Side-chain replacements in a nanobody designed against a Zymomonas mobilis RelE/ParE family toxin

The target is a RelE/ParE family toxin from a type II toxin-antitoxin system of Zymomonas mobilis, or possibly one domain of that protein. The site spans helix, strand and loop residues and presents a tyrosine among basic and acidic side chains. All structures and outcomes described here are predictions from modelling, and none has been checked by experiment.

The target sequence is: MILEGIDYPKGYEKRIKKELSELPKKIMEDAVIDFKRIKRGKDPYDFKPMSIIGTGVKEIRLKEKSGAYRIIYTANFADKIYILHSFQKKTEQTDKRNIDLARKRFKAISA

The starting binder, a nanobody of 113 residues, is: QVQLQESGGGLVQPGGSLRLSCAASGTILRNRSLGWYRQAPGKERELVASISRRGDTDYAESVEGRFTISRDNVKNTLYLQMNSLKPEDTAMYYCRDFNTGSWGQGTQVTVSS

Predicted starting complex, target first:
């Protein structure tokens, strides 16, 4: 795990760390670059706002030869960066399930 | 289909300068996040300079103050101005479009007396 200074919604740390551990090495290298920018208050290089999940929630978009990957995060809570979910983008149905999961975990930050 | 083509590499003495270009076809570089990577033999590719879609730039510590990334939207070209070159800058240099994940073919920079 190369991501430092990351917080996780209450009750989801183990699950999210498992999801992150499944990212390809090249994807994790790109993610480290993006999170270094996020720690400095900047945006990832390629992202989509995800206001349907919560205010300030963004989806980092990462691509390499094996496929397209997503990391959903928010930095809208004081000096904390929360990762909510990571996954490989495969199908339309998977996208809905991933949004719903990220929303559930987002709500757990304040629970 | 996005195609990126680097040019401007070559042999240069320490302290010299080079300007690398990355021309794009099949895409427009305006409002994109772009970067220059380099790879020396036996090492992993590393990001040396980037420009976000909003225009903010970042540099690796080893090149900050010597390299300048810029974008010309009229020519649809990304540039890397490299000044005060050192032997340690010797590498194959690649441009990358972060939005598509596309890479160029690379251009060799060799800094040697």
């Amino acid at each position: 795990m190369i991501l430092e200074g990351i917080d996780y919604p209450k009750g989801y740390e183990k699950r999210i760390k498992k999801e992150l551990s499944e990212l390809p090495k090249k994807i994790m290298e790109d993610a480290v670059i993006d999170f270094k920018r996020i720690k400095r208050g900047k945006d990832p290089y390629d992202f989509k706002p995800m206001s349907i999940i919560g205010t300030g929630v963004k989806e980092i978009r990462l691509k390499e030869k094996s496929g397209a990957y997503r990391i959903i995060y928010t930095a809208n809570f004081a000096d904390k960066i929360y990762i909510l979910h990571s996954f490989q983008k495969k199908t339309e149905q998977t996208d809905k399930r991933n949004i719903d999961l990220a929303r559930k975990r987002f709500k757990a930050i304040s629970a | 289909q996005v195609q990126l083509q680097e040019s401007g590499g070559g042999l240069v003495q320490p302290g010299g300068s080079l300007r690398l270009s990355c021309a794009a076809s099949g895409t427009i570089l305006r409002n994109r996040s772009l970067g220059w990577y380099r790879q020396a033999p036996g090492k992993e590719r590393e990001l040396v300079a980037s420009i976000s879609r909003r225009g903010d730039t970042d540099y690796a510590e080893s090149v900050e103050g010597r390299f300048t990334i810029s974008r010309d939207n009229v020519k649809n070209t990304l540039y890397l101005q490299m000044n005060s070159l050192k032997p340690e800058d010797t590498a194959m240099y690649y441009c990358r479009d972060f939005n598509t994940g596309s890479w160029g073919q690379g251009t060799q920079v060799t800094v040697s007396s």

Residues are numbered sequentially along each chain, without an antibody numbering scheme. Each variant carries one replacement in the binder and is compared with the working design, meaning the best design up to that point.

The first variant has tyrosine in place of Asp58, a CDR2 residue that forms salt bridges with the target's Arg37, Arg40 and Lys42. The replacement seems to diminish predicted affinity sharply and is not kept. The variant cannot be placed reliably on the target. A bulky, neutral ring presumably cannot stand in for a carboxylate amid this cluster of positive charges.

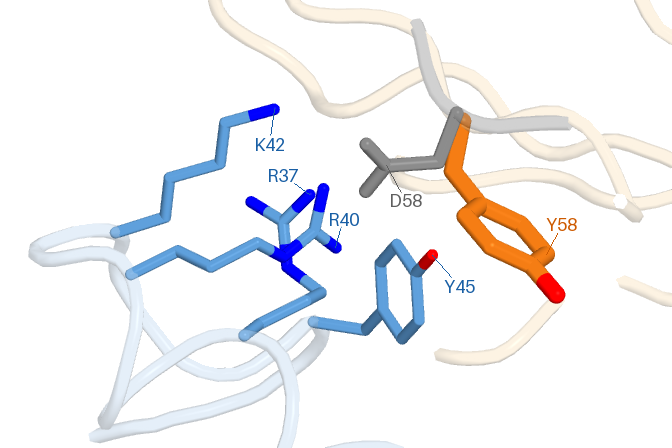
Tyrosine (orange) in place of the binder's Asp58 (gray), overlaid on the earlier design's pose, with target Arg37, Arg40, Lys42 and Tyr45 (blue). Here and below, any dashes link polar atoms that lie close in one sampled model; only those that persist from model to model count as bonds in the text.

Glutamine in place of Thr57 changes the adjacent CDR2 residue, which only grazes the target's Lys42. The computed verdict on binding is neutral, and threonine stays. Glutamine makes the same marginal contact, suggesting that its extra length finds nothing useful to reach.

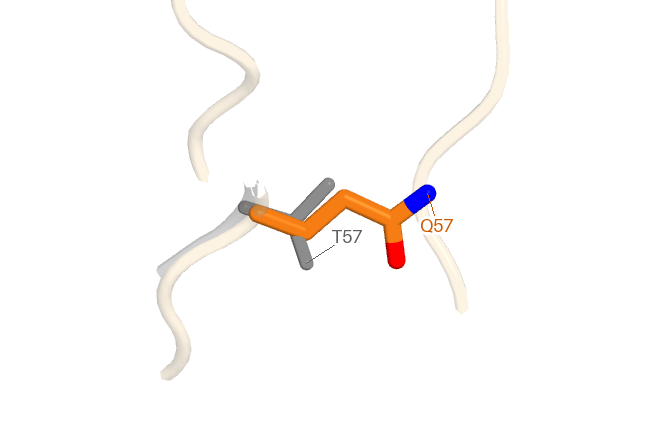
Glutamine in place of the binder's Thr57, with no target residue near enough to draw.

In CDR1, threonine is tried in place of Ser33, which lies against the target's Tyr45 and hydrogen bonds to its backbone. Of the two designs, the better predicted binder by far is the working design, which is retained. No dependable arrangement emerges for the variant. Since threonine keeps a hydroxyl, its added methyl group may crowd the tyrosine or turn that hydroxyl from its partner.

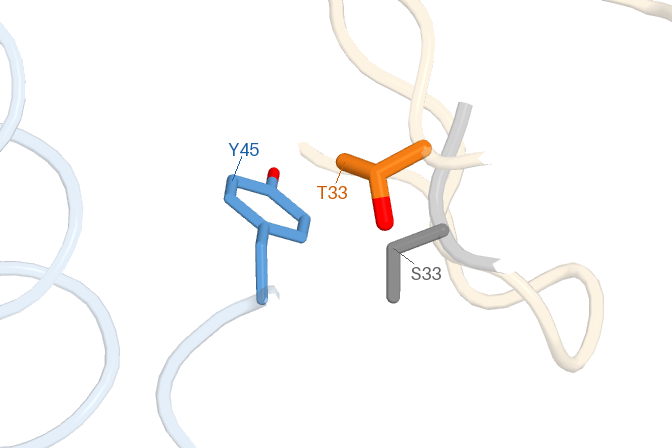
Threonine in place of the binder's Ser33, with target Tyr45.

Serine in place of Arg53 shortens a CDR2 side chain that brushes the target's Tyr45 and Phe47. Modelled binding is improved, and this variant becomes the working design. Ser53 has no persistent contact with the target, so no new interaction explains the gain. Removing a long, positively charged side chain that contributes little may let its neighbors settle more easily.

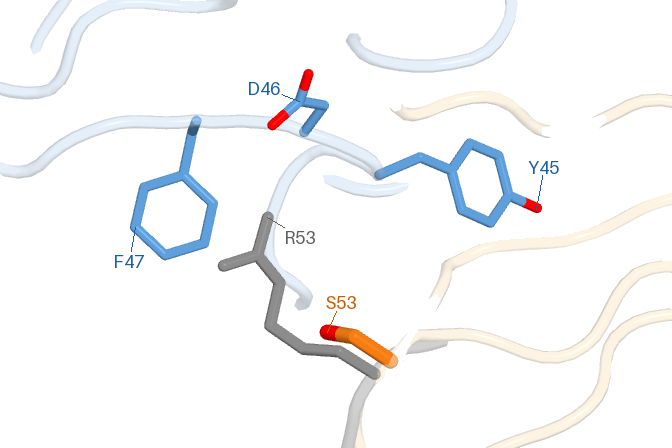
Serine in place of the binder's Arg53, with target Tyr45, Asp46 and Phe47.

The next variant has leucine in place of Phe98, the CDR3 residue whose ring rests against the target's Tyr45. It is expected to bind far less avidly than the working design and is set aside. Its position on the target is uncertain. Leucine is also hydrophobic, so the flat face and longer reach of phenylalanine probably matter here.

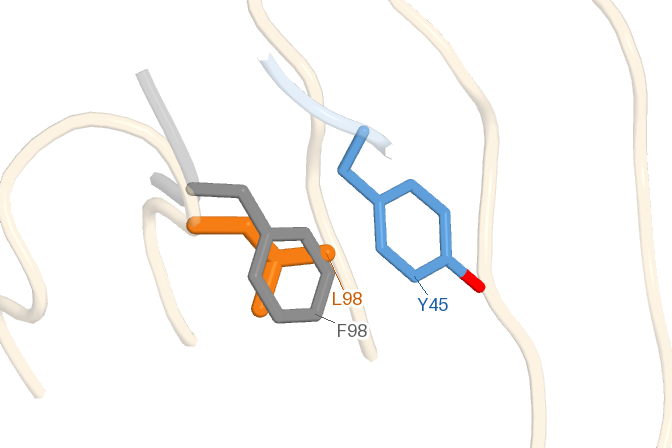
Leucine in place of the binder's Phe98, with target Tyr45.

Tryptophan in place of Ser50 alters a CDR2 residue that both touches and hydrogen bonds to the target's Tyr45. When binding is assessed, the variant is predicted to hold the target much less strongly, so serine remains. Modelling yields no trustworthy complex. The large indole probably cannot fit where serine sits, and the hydroxyl is lost as well.

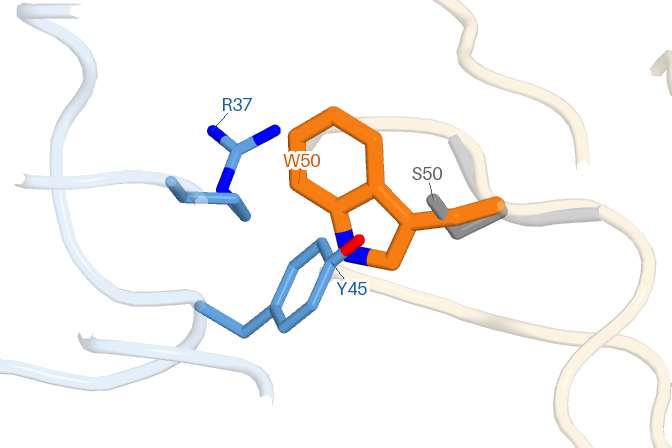
Tryptophan in place of the binder's Ser50, overlaid on the earlier pose, with target Arg37 and Tyr45.

In CDR3, histidine is put in place of Asn99, which lies against the target's Asp46 and hydrogen bonds to it. This seems to enhance predicted affinity, and His99 joins Ser53 in the working design. Histidine makes the same kinds of contact, so these alone do not account for the gain. Its ring may present a hydrogen bond donor to the carboxylate at a better angle or cover it more closely.

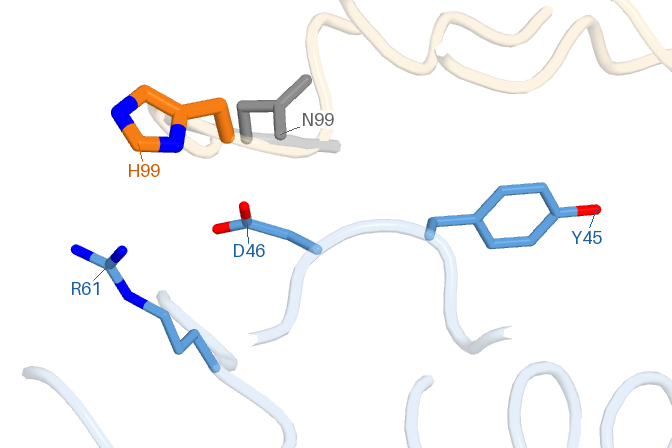
Histidine in place of the binder's Asn99, with target Tyr45, Asp46 and Arg61.

Leucine in place of Ser33 revisits the CDR1 contact with the backbone of the target's Tyr45. The predicted effect on binding is strongly unfavorable, and the replacement is dropped. No binding geometry can be assigned with confidence. Leucine's side chain cannot form the hydrogen bond and likely needs more room than is available.

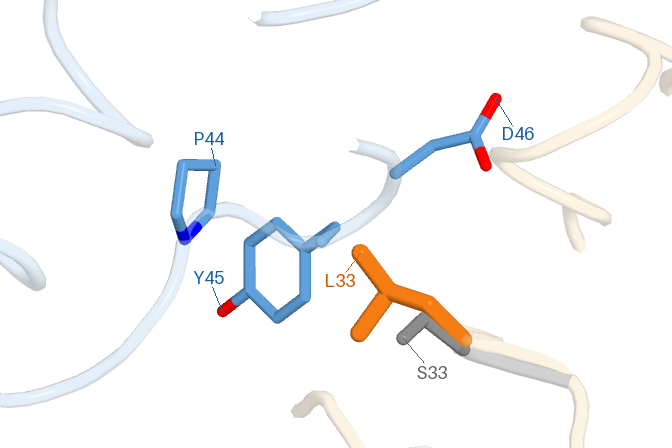
Leucine in place of the binder's Ser33, overlaid on the earlier pose, with target Pro44, Tyr45 and Asp46.

Lysine in place of Asp58 reverses the charge that pairs with the target's Arg37, Arg40 and Lys42. Between this variant and the working design, the prediction favors the latter by a wide margin, and aspartate stays. The variant finds no convincing position on the target, plausibly because attraction to the basic cluster has turned into repulsion.

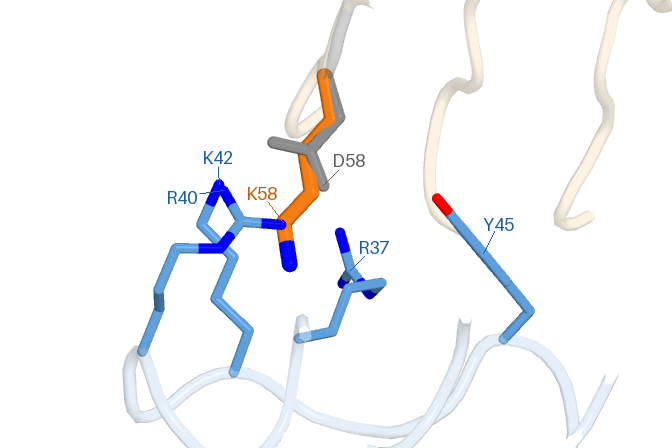
Lysine in place of the binder's Asp58, overlaid on the earlier pose, with target Arg37, Arg40, Lys42 and Tyr45.

Asparagine in place of Asp56 changes another CDR2 carboxylate, which forms salt bridges with the target's Arg37 and Lys42. Computed binding is severely impaired, and the working design is unchanged. Asn56 keeps no lasting contact with the target. Because asparagine is nearly the same size and shape as aspartate, the negative charge appears to be what this position supplies.

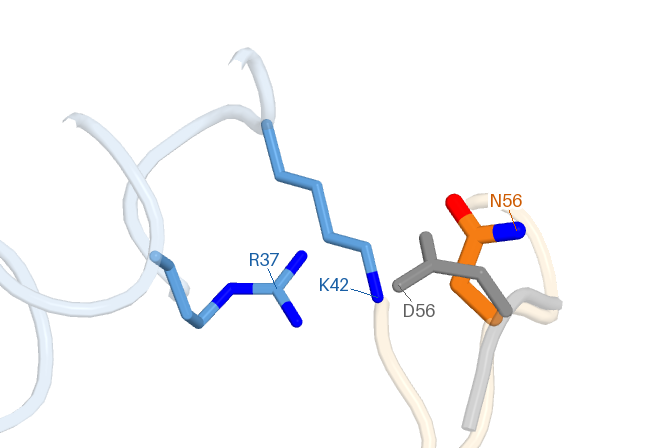
Asparagine in place of the binder's Asp56, with target Arg37 and Lys42.

Leucine in place of Asp56 offers the same target partners, Arg37 and Lys42, a hydrophobic side chain. This variant is predicted to bind much less avidly than the working design and is not adopted. Its bound arrangement is unresolved. Leucine branches as aspartate does but has no means of pairing with either charge, which likely explains the loss.

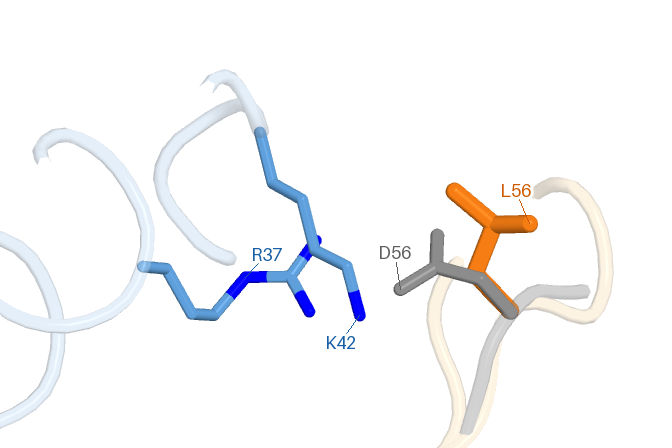
Leucine in place of the binder's Asp56, overlaid on the earlier pose, with target Arg37 and Lys42.

Leucine in place of Phe98, the ring that leans on the target's Tyr45, is now tried with His99 beside it. Assessed in this setting, modelled binding is far weaker than that of the working design, and phenylalanine is kept. Again there is no reliable complex, so the neighboring histidine apparently cannot make up for the missing phenyl ring.

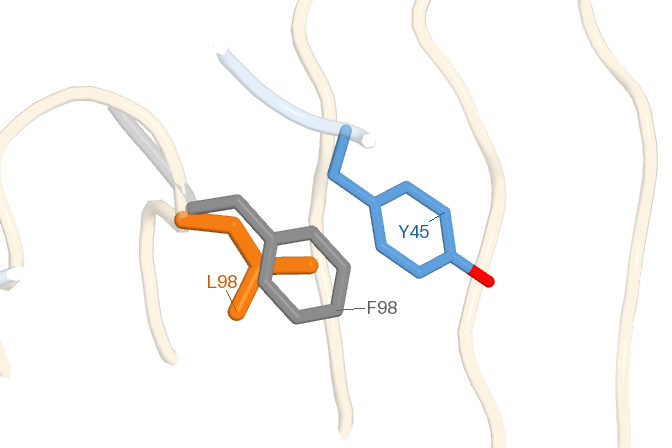
Leucine in place of the binder's Phe98, shown beside target Tyr45.

Tyrosine in place of Asp56 puts a polar aromatic residue where the salt bridges to the target's Arg37 and Lys42 originate. It seems to reduce computed affinity greatly and is discarded. The model cannot settle on a placement. Aromatic rings can associate with cations, but here that appears a poor substitute for a compact negative charge.

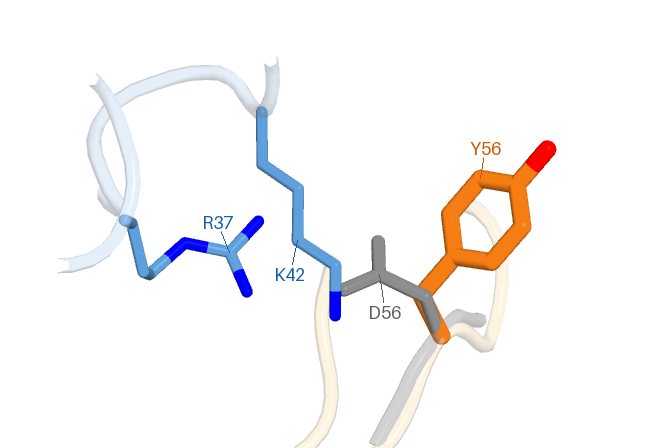
Tyrosine in place of the binder's Asp56, overlaid on the earlier pose, with target Arg37 and Lys42.

Glycine in place of Ser33 removes the side chain from the residue that nestles against the target's Tyr45 and bonds to its backbone. The verdict on predicted binding is very unfavorable, and serine stays. How the variant would sit on the target is unclear. Glycine cannot cause crowding, so smallness alone seems insufficient, and the lost hydroxyl or a looser loop may be responsible.

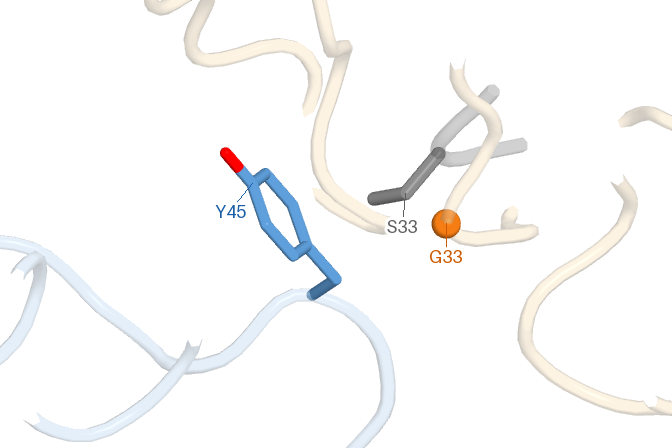
Glycine in place of the binder's Ser33, with target Tyr45.

Asparagine in place of Thr100 alters a CDR3 residue in glancing contact with the target's Lys63. Of the pair, the working design is the better predicted binder and is retained, though the gap is smaller than for the preceding variant. Asn100 touches Lys63 just as lightly, leaving the decline unexplained by contacts. Threonine's branched side chain might help to shape the loop.

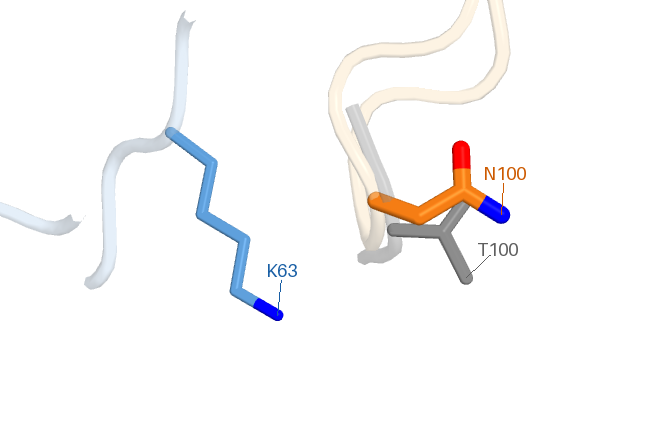
Asparagine in place of the binder's Thr100, with target Lys63.

Arginine in place of Gly101 adds a long, charged side chain at a CDR3 position that also only skims the target's Lys63. Predicted binding is improved, and Arg101 is carried forward with Ser53 and His99. On the target, the arginine forms salt bridges with Asp30 and Asp34, hydrogen bonds to the backbone of Arg61, and lies along Leu62 and Lys63. It probably suits this spot because its aliphatic stem can cover the strand while its charged tip reaches the acidic face of the helix.

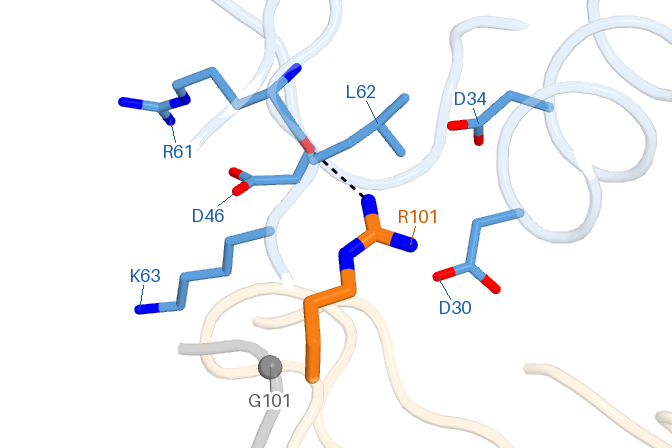
Arginine in place of the binder's Gly101, with target Asp30, Asp34, Asp46, Arg61, Leu62 and Lys63.

With Arg101 present, threonine is again put in place of Ser33, the hydrogen bonding partner of the target's Tyr45 backbone. The variant is expected to bind far less avidly than the working design and is rejected. It has no well-defined position on the target. The added CDR3 contacts apparently do not relax the close fit needed in CDR1.

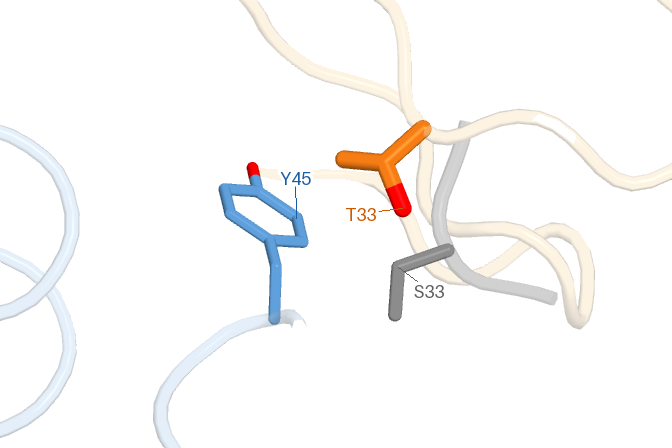
Threonine in place of the binder's Ser33, shown beside target Tyr45.

Threonine in place of Asp58 sets a small, polar residue where aspartate pairs with the target's Arg37, Arg40 and Lys42. On assessment, its computed binding is much weaker, and aspartate is retained. No credible complex is obtained. Taken with tyrosine and lysine at this position, the result points to loss of negative charge as the common cause.

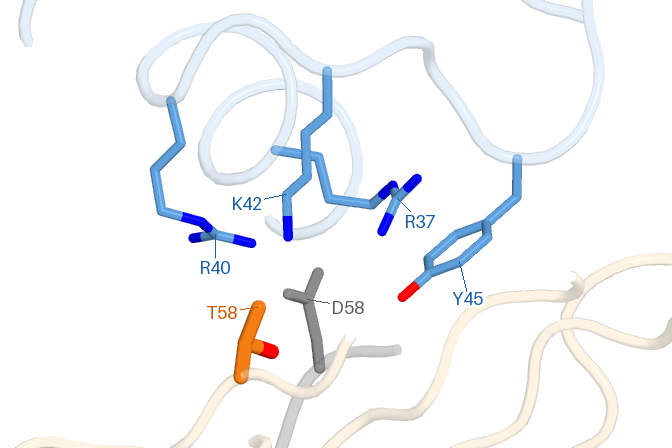
Threonine in place of the binder's Asp58, overlaid on the earlier pose, with target Arg37, Arg40, Lys42 and Tyr45.

Serine in place of Arg54 changes a CDR2 residue that forms a salt bridge with the target's Asp43 in the working design. This seems to leave predicted affinity about intact, and arginine stays. Ser54 makes no sustained contact, so the bridge appears to add little, perhaps because its benefit is offset by the cost of ordering and desolvating a flexible side chain.

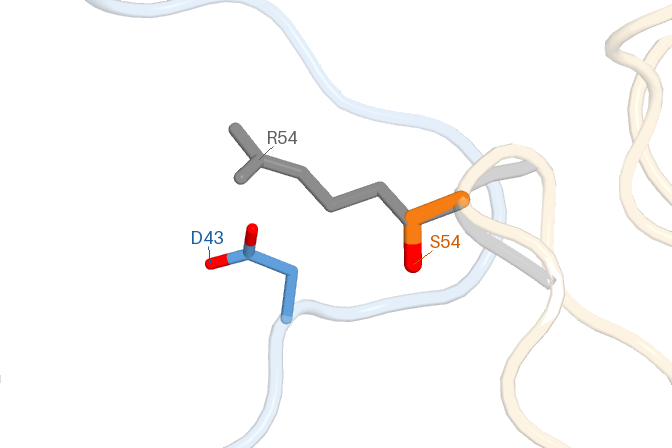
Serine in place of the binder's Arg54, with target Asp43.

The best design overall has serine in place of Arg53, histidine in place of Asn99 and arginine in place of Gly101. It is predicted to bind far better than the starting nanobody, and its interface is modelled with confidence.

Its sequence is: QVQLQESGGGLVQPGGSLRLSCAASGTILRNRSLGWYRQAPGKERELVASISSRGDTDYAESVEGRFTISRDNVKNTLYLQMNSLKPEDTAMYYCRDFHTRSWGQGTQVTVSS

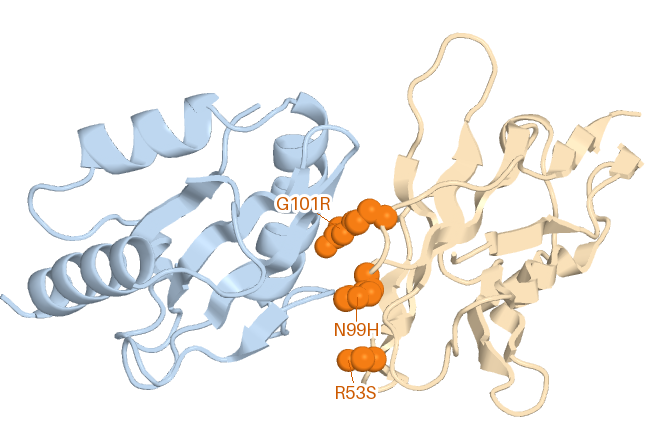
The whole final complex, with the target in pale blue, the binder in pale orange and the side chains that differ from the start as orange spheres.

The predictions favor a binder that fits closely around the target's Tyr45, using small hydroxyl side chains at Ser33 and Ser50 and an aromatic ring at Phe98. They also favor matching each charged patch. The binder's Asp56 and Asp58 face the target's basic cluster of Arg37, Arg40 and Lys42, while its Arg101 reaches the target's Asp30 and Asp34 and the nearby strand. Histidine is preferred to asparagine at binder position 99, against the target's Asp46. The binder's Arg96 pairs with target Asp30, and its framework Leu47 rests on target Ile33, although no variant tests either.

At the margins of the binder's interface, the predictions prefer serine to arginine at position 53 and threonine to asparagine at 100, and they tolerate the replacements tried at 54 and 57. They argue against giving up the negative charge at 56 or 58, enlarging or removing the side chain at 33, placing a bulky residue at 50, and exchanging the ring at 98 for leucine.